# Fitting a nanobody to a bacterial SUI1 domain

The surface covered by this nanobody was largely helical, with exposed leucine, methionine and tyrosine side chains among basic residues and bordering loops. It belonged to a bacterial SUI1 domain-containing protein, and the binder was a 126-residue VHH. All structures and binding effects described here were computed, and none was measured.

Target sequence: MSDRPVYSTDPDWGKPGTPRQPEPVRLCFARGAKGSGVTRMERLVMHPTHKDRMLSALKKHLGCGGTLKDGSFEFQGDHRDKLEKYLLGQGYKVRRVGG

Starting nanobody: QVQLVESGGGLVQPGGSLRLSCVASGFTFSFFSIQWMGWFRQAPGKEREGLSRISLFFNGFTSYSDSVKGRFTISRDNAKNTVYLQMNSLKPEDTAVYYCARFELDLDTDTEYDYWGQGTQVTVSS

Predicted structure:
Amino acid sequence: MSDRPVYSTDPDWGKPGTPRQPEPVRLCFARGAKGSGVTRMERLVMHPTHKDRMLSALKKHLGCGGTLKDGSFEFQGDHRDKLEKYLLGQGYKVRRVGG
Amino acid sequence: QVQLVESGGGLVQPGGSLRLSCVASGFTFSFFSIQWMGWFRQAPGKEREGLSRISLFFNGFTSYSDSVKGRFTISRDNAKNTVYLQMNSLKPEDTAVYYCARFELDLDTDTEYDYWGQGTQVTVSS
């Protein structure tokens, strides 16, 4: 077996009651009017506190603006490749949608 | 200094159970790094075999090899920096040295790191 794991550490994870991830995380890119656009990351099931931390970390890492609205992430620019690699590495299934 | 220390090995009869523990120390959390821990085993004269892994991310996702699925369960206790392998319905072919491993991928540098414990012997015999 050549299964190399992908990793993160959070001492609070694993507590009972967190919903499983029933569907793939959706990634899409919505092109803006001036050749700009936003990458949306949707359907990630995660405690809201963890989503806030994830937003802050990803904004810093991607070097872009971003927001969390109604449980979905939005990042300025096309970051689908990097976000997909990150999500797959964290064990999620990912579906690119749109375009 | 980073360290992984396994414990809980020993001699057990077929059909029995053991719980292995792996205590991690000296590692730092990095939200953007990919970090997993897993259990491997190596019997004499055989290649090292991956058994199970658990994500250290919030989701705690797990995976298992077909050889142990349904019999072994990986879990973690983040407050104790510990990962466990519960082994049930043990068979003589499960006899091996069991290793805890930790894998990290730094997404900024695309650099992979792996860390291994010293191993703990599990012997399943009448």

Residues are numbered sequentially along each chain, without an antibody numbering scheme. Each round began from the best design so far, called the parent.

## Round 1: W36N+F57S+F103I

Aromatic residues changed in all three CDRs. W36 lay against target Y7, Q90 and G91 and hydrogen-bonded to the G89 backbone, F57 covered target M46, M54, Q90 and Y92, and F103 touched target Y7. Together the mutations severely compromised predicted affinity.

No reliable pose emerged. Losing so much aromatic surface was probably responsible, although no single mutation could be blamed.

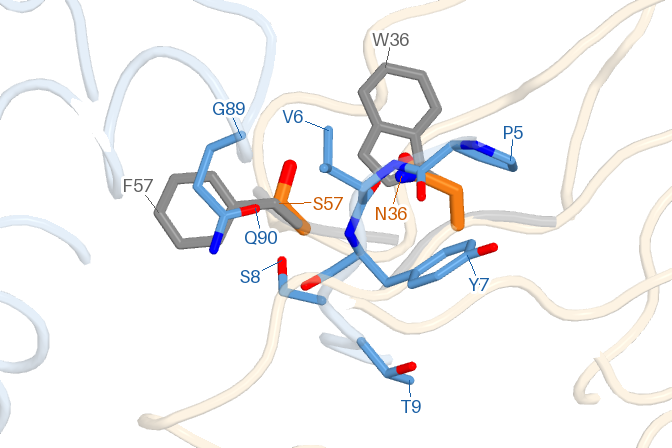
F57S and W36N, laid onto the parent's pose near target Y7, G89 and Q90, with old side chains gray, new ones orange and target residues blue. Each close-up shows one of several predicted models, with close polar atoms joined by dashes; the text counts only contacts that most of the models share.

## Round 2: F31Y

In CDR1, F31 rested on target R53, M54 and A57, and its backbone hydrogen-bonded to target Y86. The model said F31Y left the interface about as strong as before, and the parent stayed.

In a shifted pose, the tyrosine kept target R53 and A57 but lost M54 and the hydrogen bond. The extra hydroxyl seemed tolerable but unhelpful.

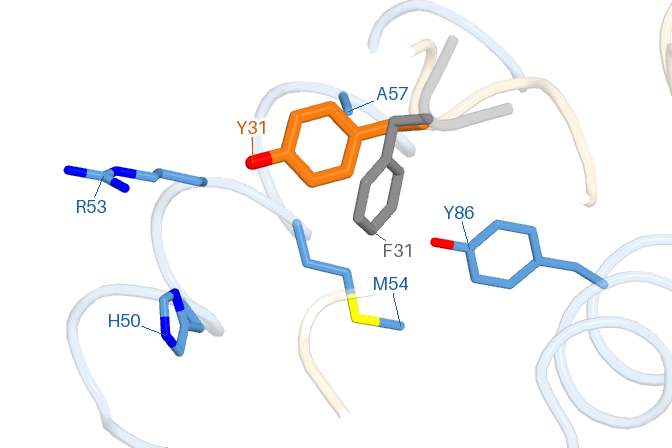
F31Y beside target R53, M54, A57 and Y86.

## Round 3: R53V

The binder's own R53, in CDR2, had no consistent partner on the target. The R53V variant was predicted to bind more tightly and became the parent.

The pose shifted, the valine grazed target P5, and binder I34 lost target Y86. So slight a new contact suggested that the benefit came from removing a long, positive side chain near a basic target.

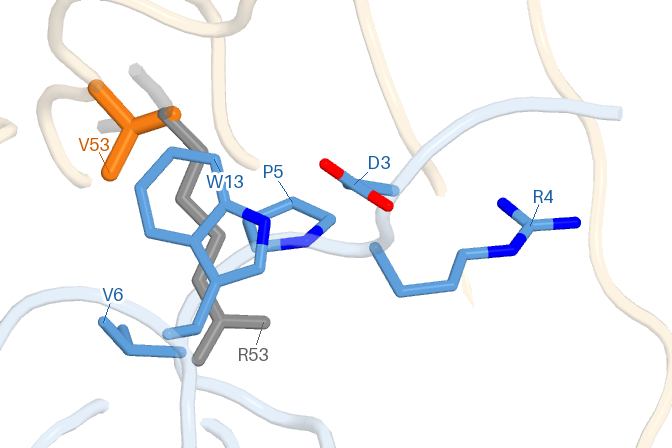
R53V near target D3, R4, P5 and W13.

## Round 4: F32H

F32 in CDR1 sat against target L58, H61 and Y86. In the model, the F32H variant looked like a worse binder than the parent.

The histidine held no lasting contact. The pose moved, bringing binder F29 onto target H61 and Y86 and drawing binder F31 from its former partners to target L58. A more polar ring probably suited this largely hydrophobic patch poorly.

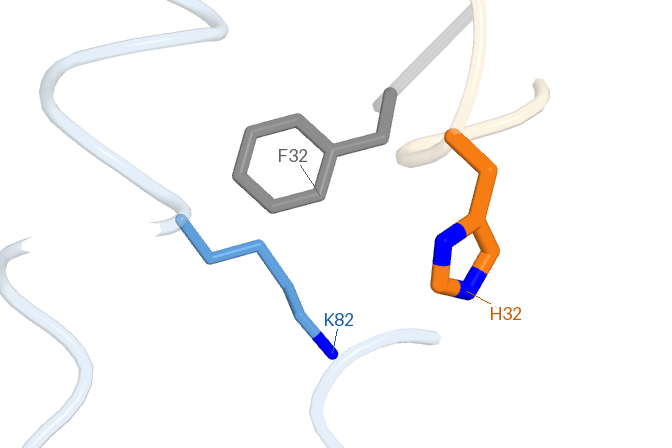
F32H near target K82, with the parent laid onto the new pose.

## Round 5: F61H

F61 in CDR2 lay over target loop residues G91 and Y92. For the F61H variant, predicted affinity fell relative to the parent.

The complex could not be placed with confidence, so no contacts explained the drop. Histidine may have been too polar to replace the phenyl ring.

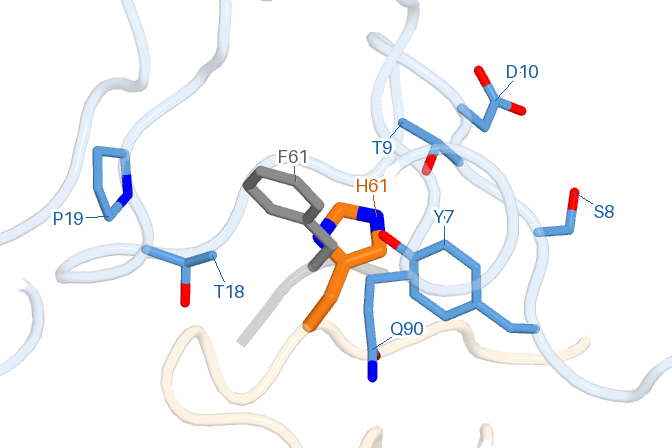
F61H with target Y7, S8, T9, D10 and Q90.

## Round 6: F61A

The same phenylalanine, on target G91 and Y92, was cut back to alanine. F61A appeared to impair modelled binding.

In the altered pose, the alanine and binder W36 and S55 met target P16. Binder W36 lost target G91 and its hydrogen bond to G89, while binder N59 lost its bond to target Y92. The ring had probably helped hold its neighbours against that loop.

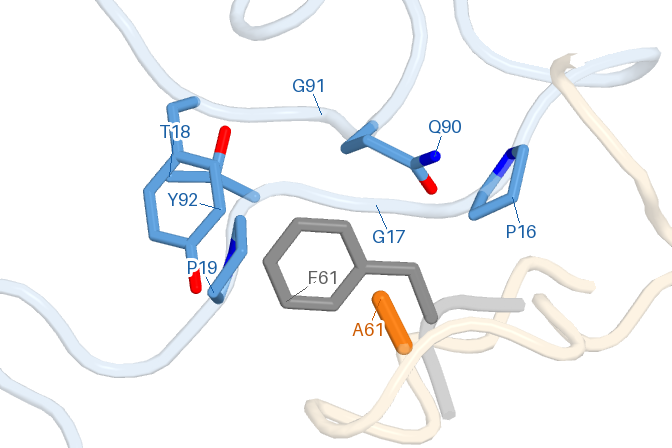
F61A with target P16, Q90, G91 and Y92.

## Round 7: E112M

E112 in CDR3 formed a salt bridge with target R4. The E112M mutation compromised predicted affinity.

Methionine only brushed target S2. As the pose shifted, binder F32 lost target L58 and binder W36 lost target G89 and G91, though binder F57 gained target Y86. The charge pair may have been steadying this parent's orientation.

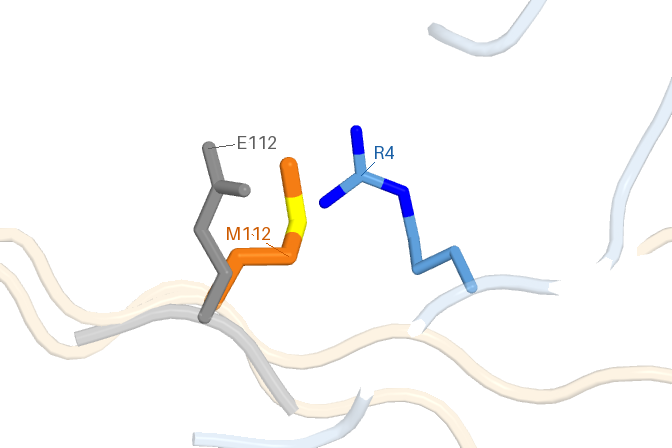
E112M near target R4, with the parent laid onto the new pose.

## Round 8: F58P

F58 in CDR2 leaned on target H50. According to the model, F58P strengthened the interface, and it joined R53V in the parent.

Proline kept the H50 contact. Next door, binder F57 gained target Y86, while binder F31 exchanged target A57 for H50. Proline restricts the backbone, so it plausibly held CDR2 in a useful shape.

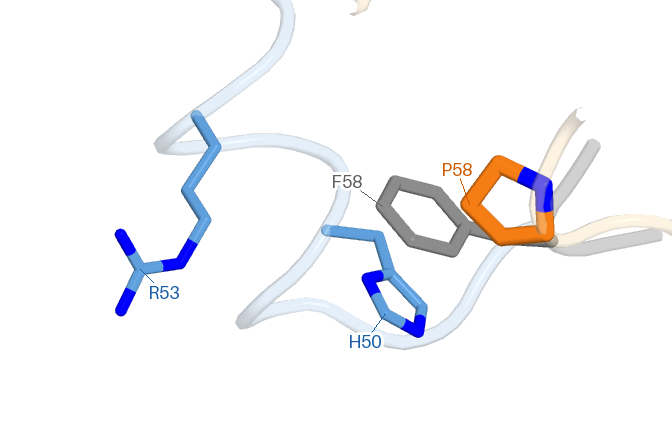
F58P beside target H50 and R53.

## Round 9: S33G+I34E+S55N

In CDR1, the S33 backbone hydrogen-bonded to target Q90 and I34 sat on target Y86, G89 and Q90, while S55 in CDR2 skimmed that same glutamine. The triple variant was predicted to bind far less tightly than the parent.

It gave no dependable pose. Burying a glutamate or loosening the loop with glycine could each have been costly, but the three effects were not separated.

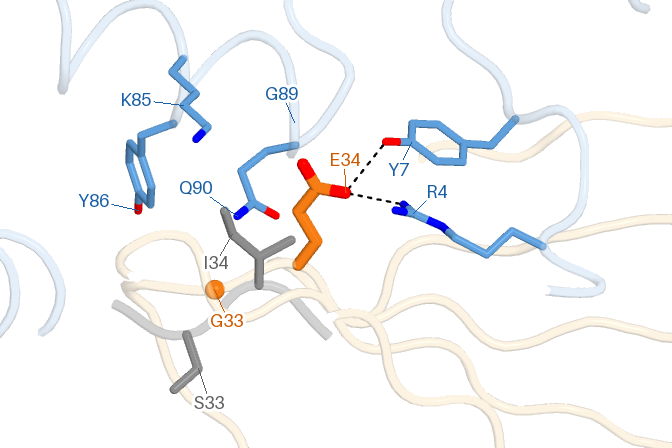
I34E and S33G near target K85, Y86, G89 and Q90.

## Round 10: F32W

Binder F32, still against target L58, H61 and Y86, was enlarged to tryptophan. The variant looked like a much worse binder in the prediction, and the parent stayed.

The indole kept those partners and added target L62 and K82. However, the pose shifted, binder W36 lost its hydrogen bond to target G89, and binder F61 left target Y92. Fitting the larger ring apparently disturbed the grip elsewhere.

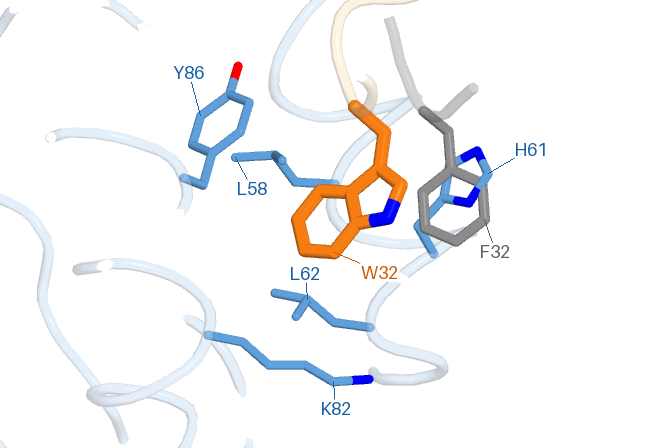
F32W among target L58, H61, L62, K82 and Y86.

## Round 11: F31L+F32W+L105Y

In the parent, F31 touched target H50, R53 and M54, F32 touched target L58, H61 and Y86, and L105 in CDR3 just reached target K85. For the triple variant, computed affinity rose, and all three mutations were carried forward.

L31 kept target R53, M54 and the backbone bond to Y86, and Y105 grazed target R4. W32 had the same partners as in round 10, now without the shift or the losses elsewhere. A smaller neighbour at binder position 31 may have made room for the indole, but F31L and L105Y were never tested apart.

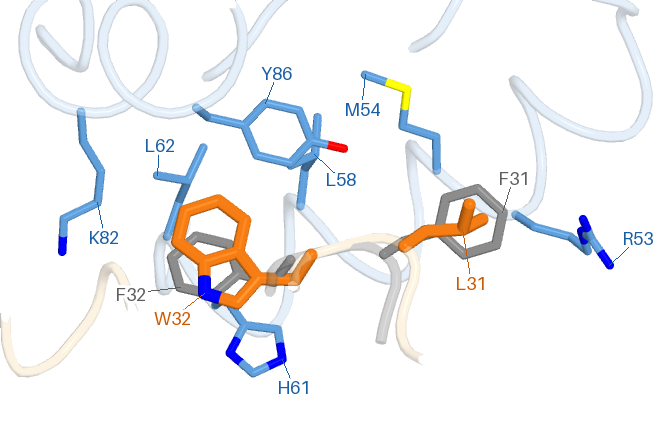
F32W and F31L against target R53, M54, L58, H61 and Y86.

## Round 12: L31E+F57Q+F61Q

Binder L31 contacted target R53 and M54, F57 spanned target M46, M54, Y86, Q90 and Y92, and F61 covered target G91 and Y92. The combination appeared to impair predicted binding severely.

The model found no convincing placement. As in round 1, stripping several hydrophobic contacts at once was the likely cause.

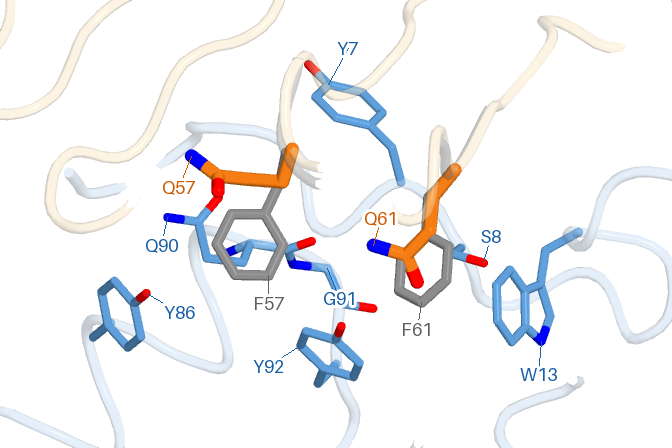
F61Q and F57Q, laid onto the parent's pose near target Y86, Q90, G91 and Y92.

## Round 13: S33T

S33 in CDR1 hydrogen-bonded through its backbone to target Q90. The S33T mutation boosted predicted affinity and entered the parent.

Threonine itself touched Q90 only lightly. Binder I34 settled onto target Q90, framework F40 reached target D3, and binder D108 traded a salt bridge with target K82 for contact with H61. The branched side chain may have acted indirectly, by shaping CDR1.

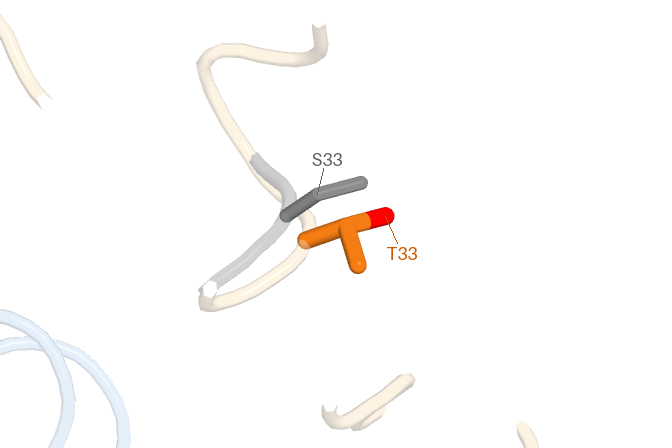
S33T, with no target residue close enough to be drawn.

## Round 14: E112Y

In this parent, E112 no longer had a steady target partner. The model said E112Y left the strength of the interface about unchanged, so it was not kept.

Tyrosine found no partner either, and a shift in pose took binder F40 off target D3. The contrast with round 7 suggested that the glutamate mattered mainly while it formed a salt bridge.

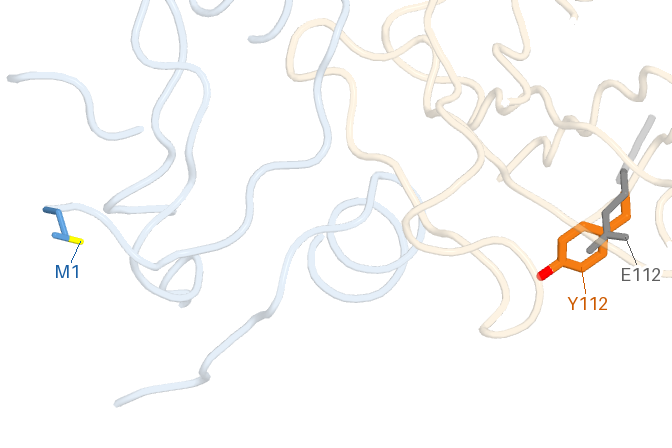
E112Y near target M1.

## Round 15: F61V

Binder F61 now lay against target Q21 as well as G91 and Y92. The F61V variant was expected to bind less tightly than the parent.

Valine only skimmed target Q90 and G91, the pose moved, and binder F40 lost target D3. Hydrophobicity alone seemed insufficient without the ring's reach and flat face.

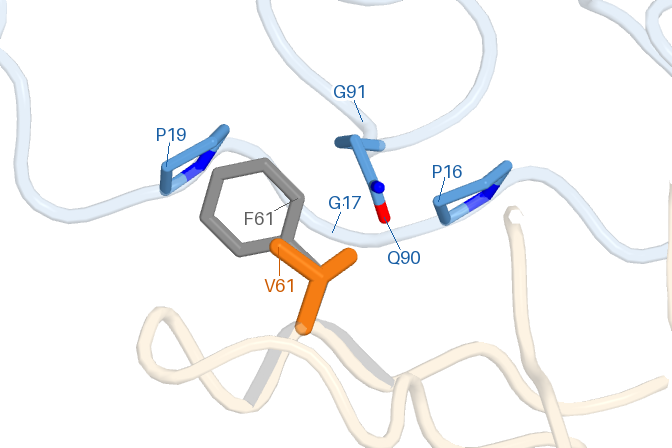
F61V near target P16, P19, Q90 and G91, with the parent laid onto the new pose.

## Round 16: F61R

Arginine next replaced the binder's ring on target Q21, G91 and Y92. In the model, F61R looked like a far worse binder than the parent.

In a changed pose, the arginine ran along target P16 to P19, hydrogen-bonding to the G17 and T18 backbone, while binder W36 lost target G91. The new bonds apparently could not make up for leaving the original loop.

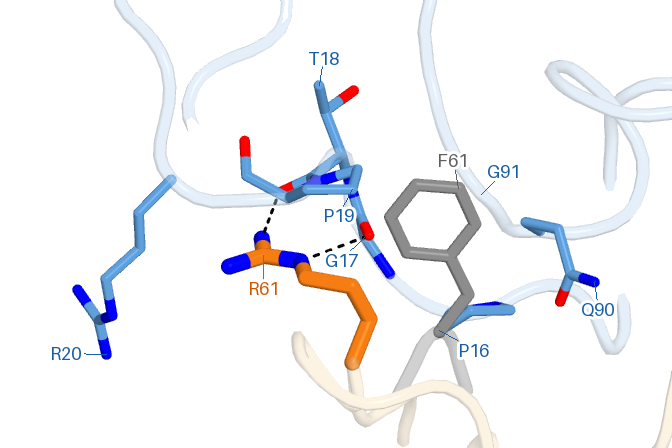
F61R with target P16, G17, T18, P19 and G91.

## Round 17: P58Q

P58 in CDR2 rested on target H50. For the P58Q variant, predicted affinity fell sharply.

Glutamine touched both target H50 and M46, but the pose shifted and binder D108 lost target H61. The contacts alone hardly explained so large a drop, which fitted the idea that proline contributed through backbone shape.

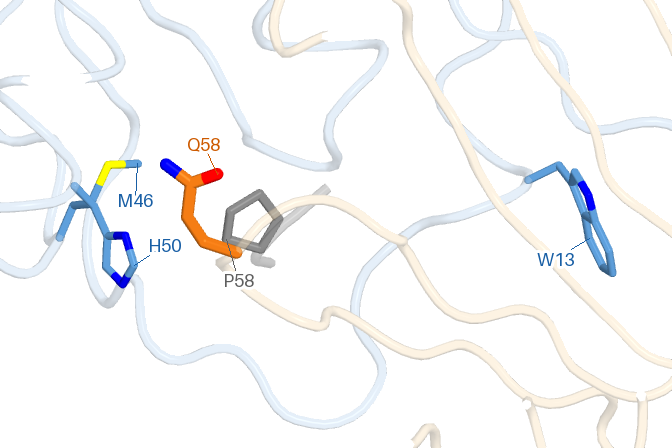
P58Q near target W13, M46 and H50.

## What the predictions favored

The best design was the one from round 13, carrying F31L+F32W+S33T+R53V+F58P+L105Y. It had a confidently modelled interface and was predicted to bind far better than the starting nanobody.

Final sequence: QVQLVESGGGLVQPGGSLRLSCVASGFTFSLWTIQWMGWFRQAPGKEREGLSVISLFPNGFTSYSDSVKGRFTISRDNAKNTVYLQMNSLKPEDTAVYYCARFEYDLDTDTEYDYWGQGTQVTVSS

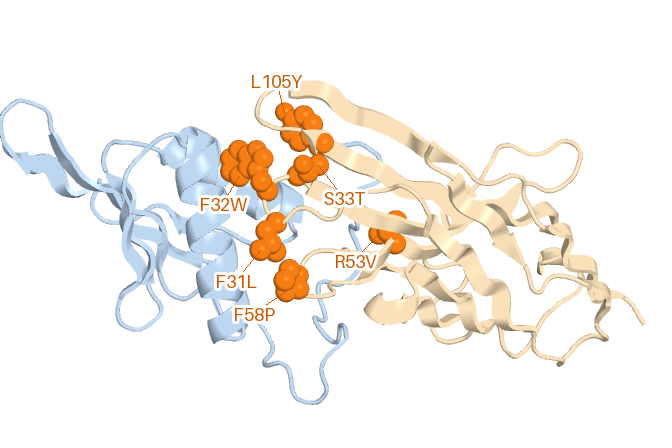
The whole final complex, with the target pale blue, the binder pale orange and the side chains that differ from the start as orange spheres.

The predictions favored a binder with aromatic residues around the target's G89 to Y92 stretch. The clearest case was binder F61, where histidine, alanine, valine and arginine all did worse. Binder I34, W36 and F57 supplied hydrophobic surface nearby, although they were changed only in combinations. Against the target's helices, position 32 favored a hydrophobic ring, with tryptophan succeeding only alongside binder L31 and Y105.

Around that core, the model preferred compact binder residues: valine over arginine at 53, proline at 58 and threonine at 33. Polar contacts completed the interface, with binder N59 bonding to the target's Q90 backbone, D108 to target H61, and Y105 and D110 to target K85, though none was tested alone.

The changes to avoid were polar replacements in the hydrophobic core, loss of the CDR2 proline, and removal of an engaged salt bridge. Extra contacts at a mutated residue were a poor guide to predicted affinity when they came with a looser hold on the target's G89 to Y92 stretch.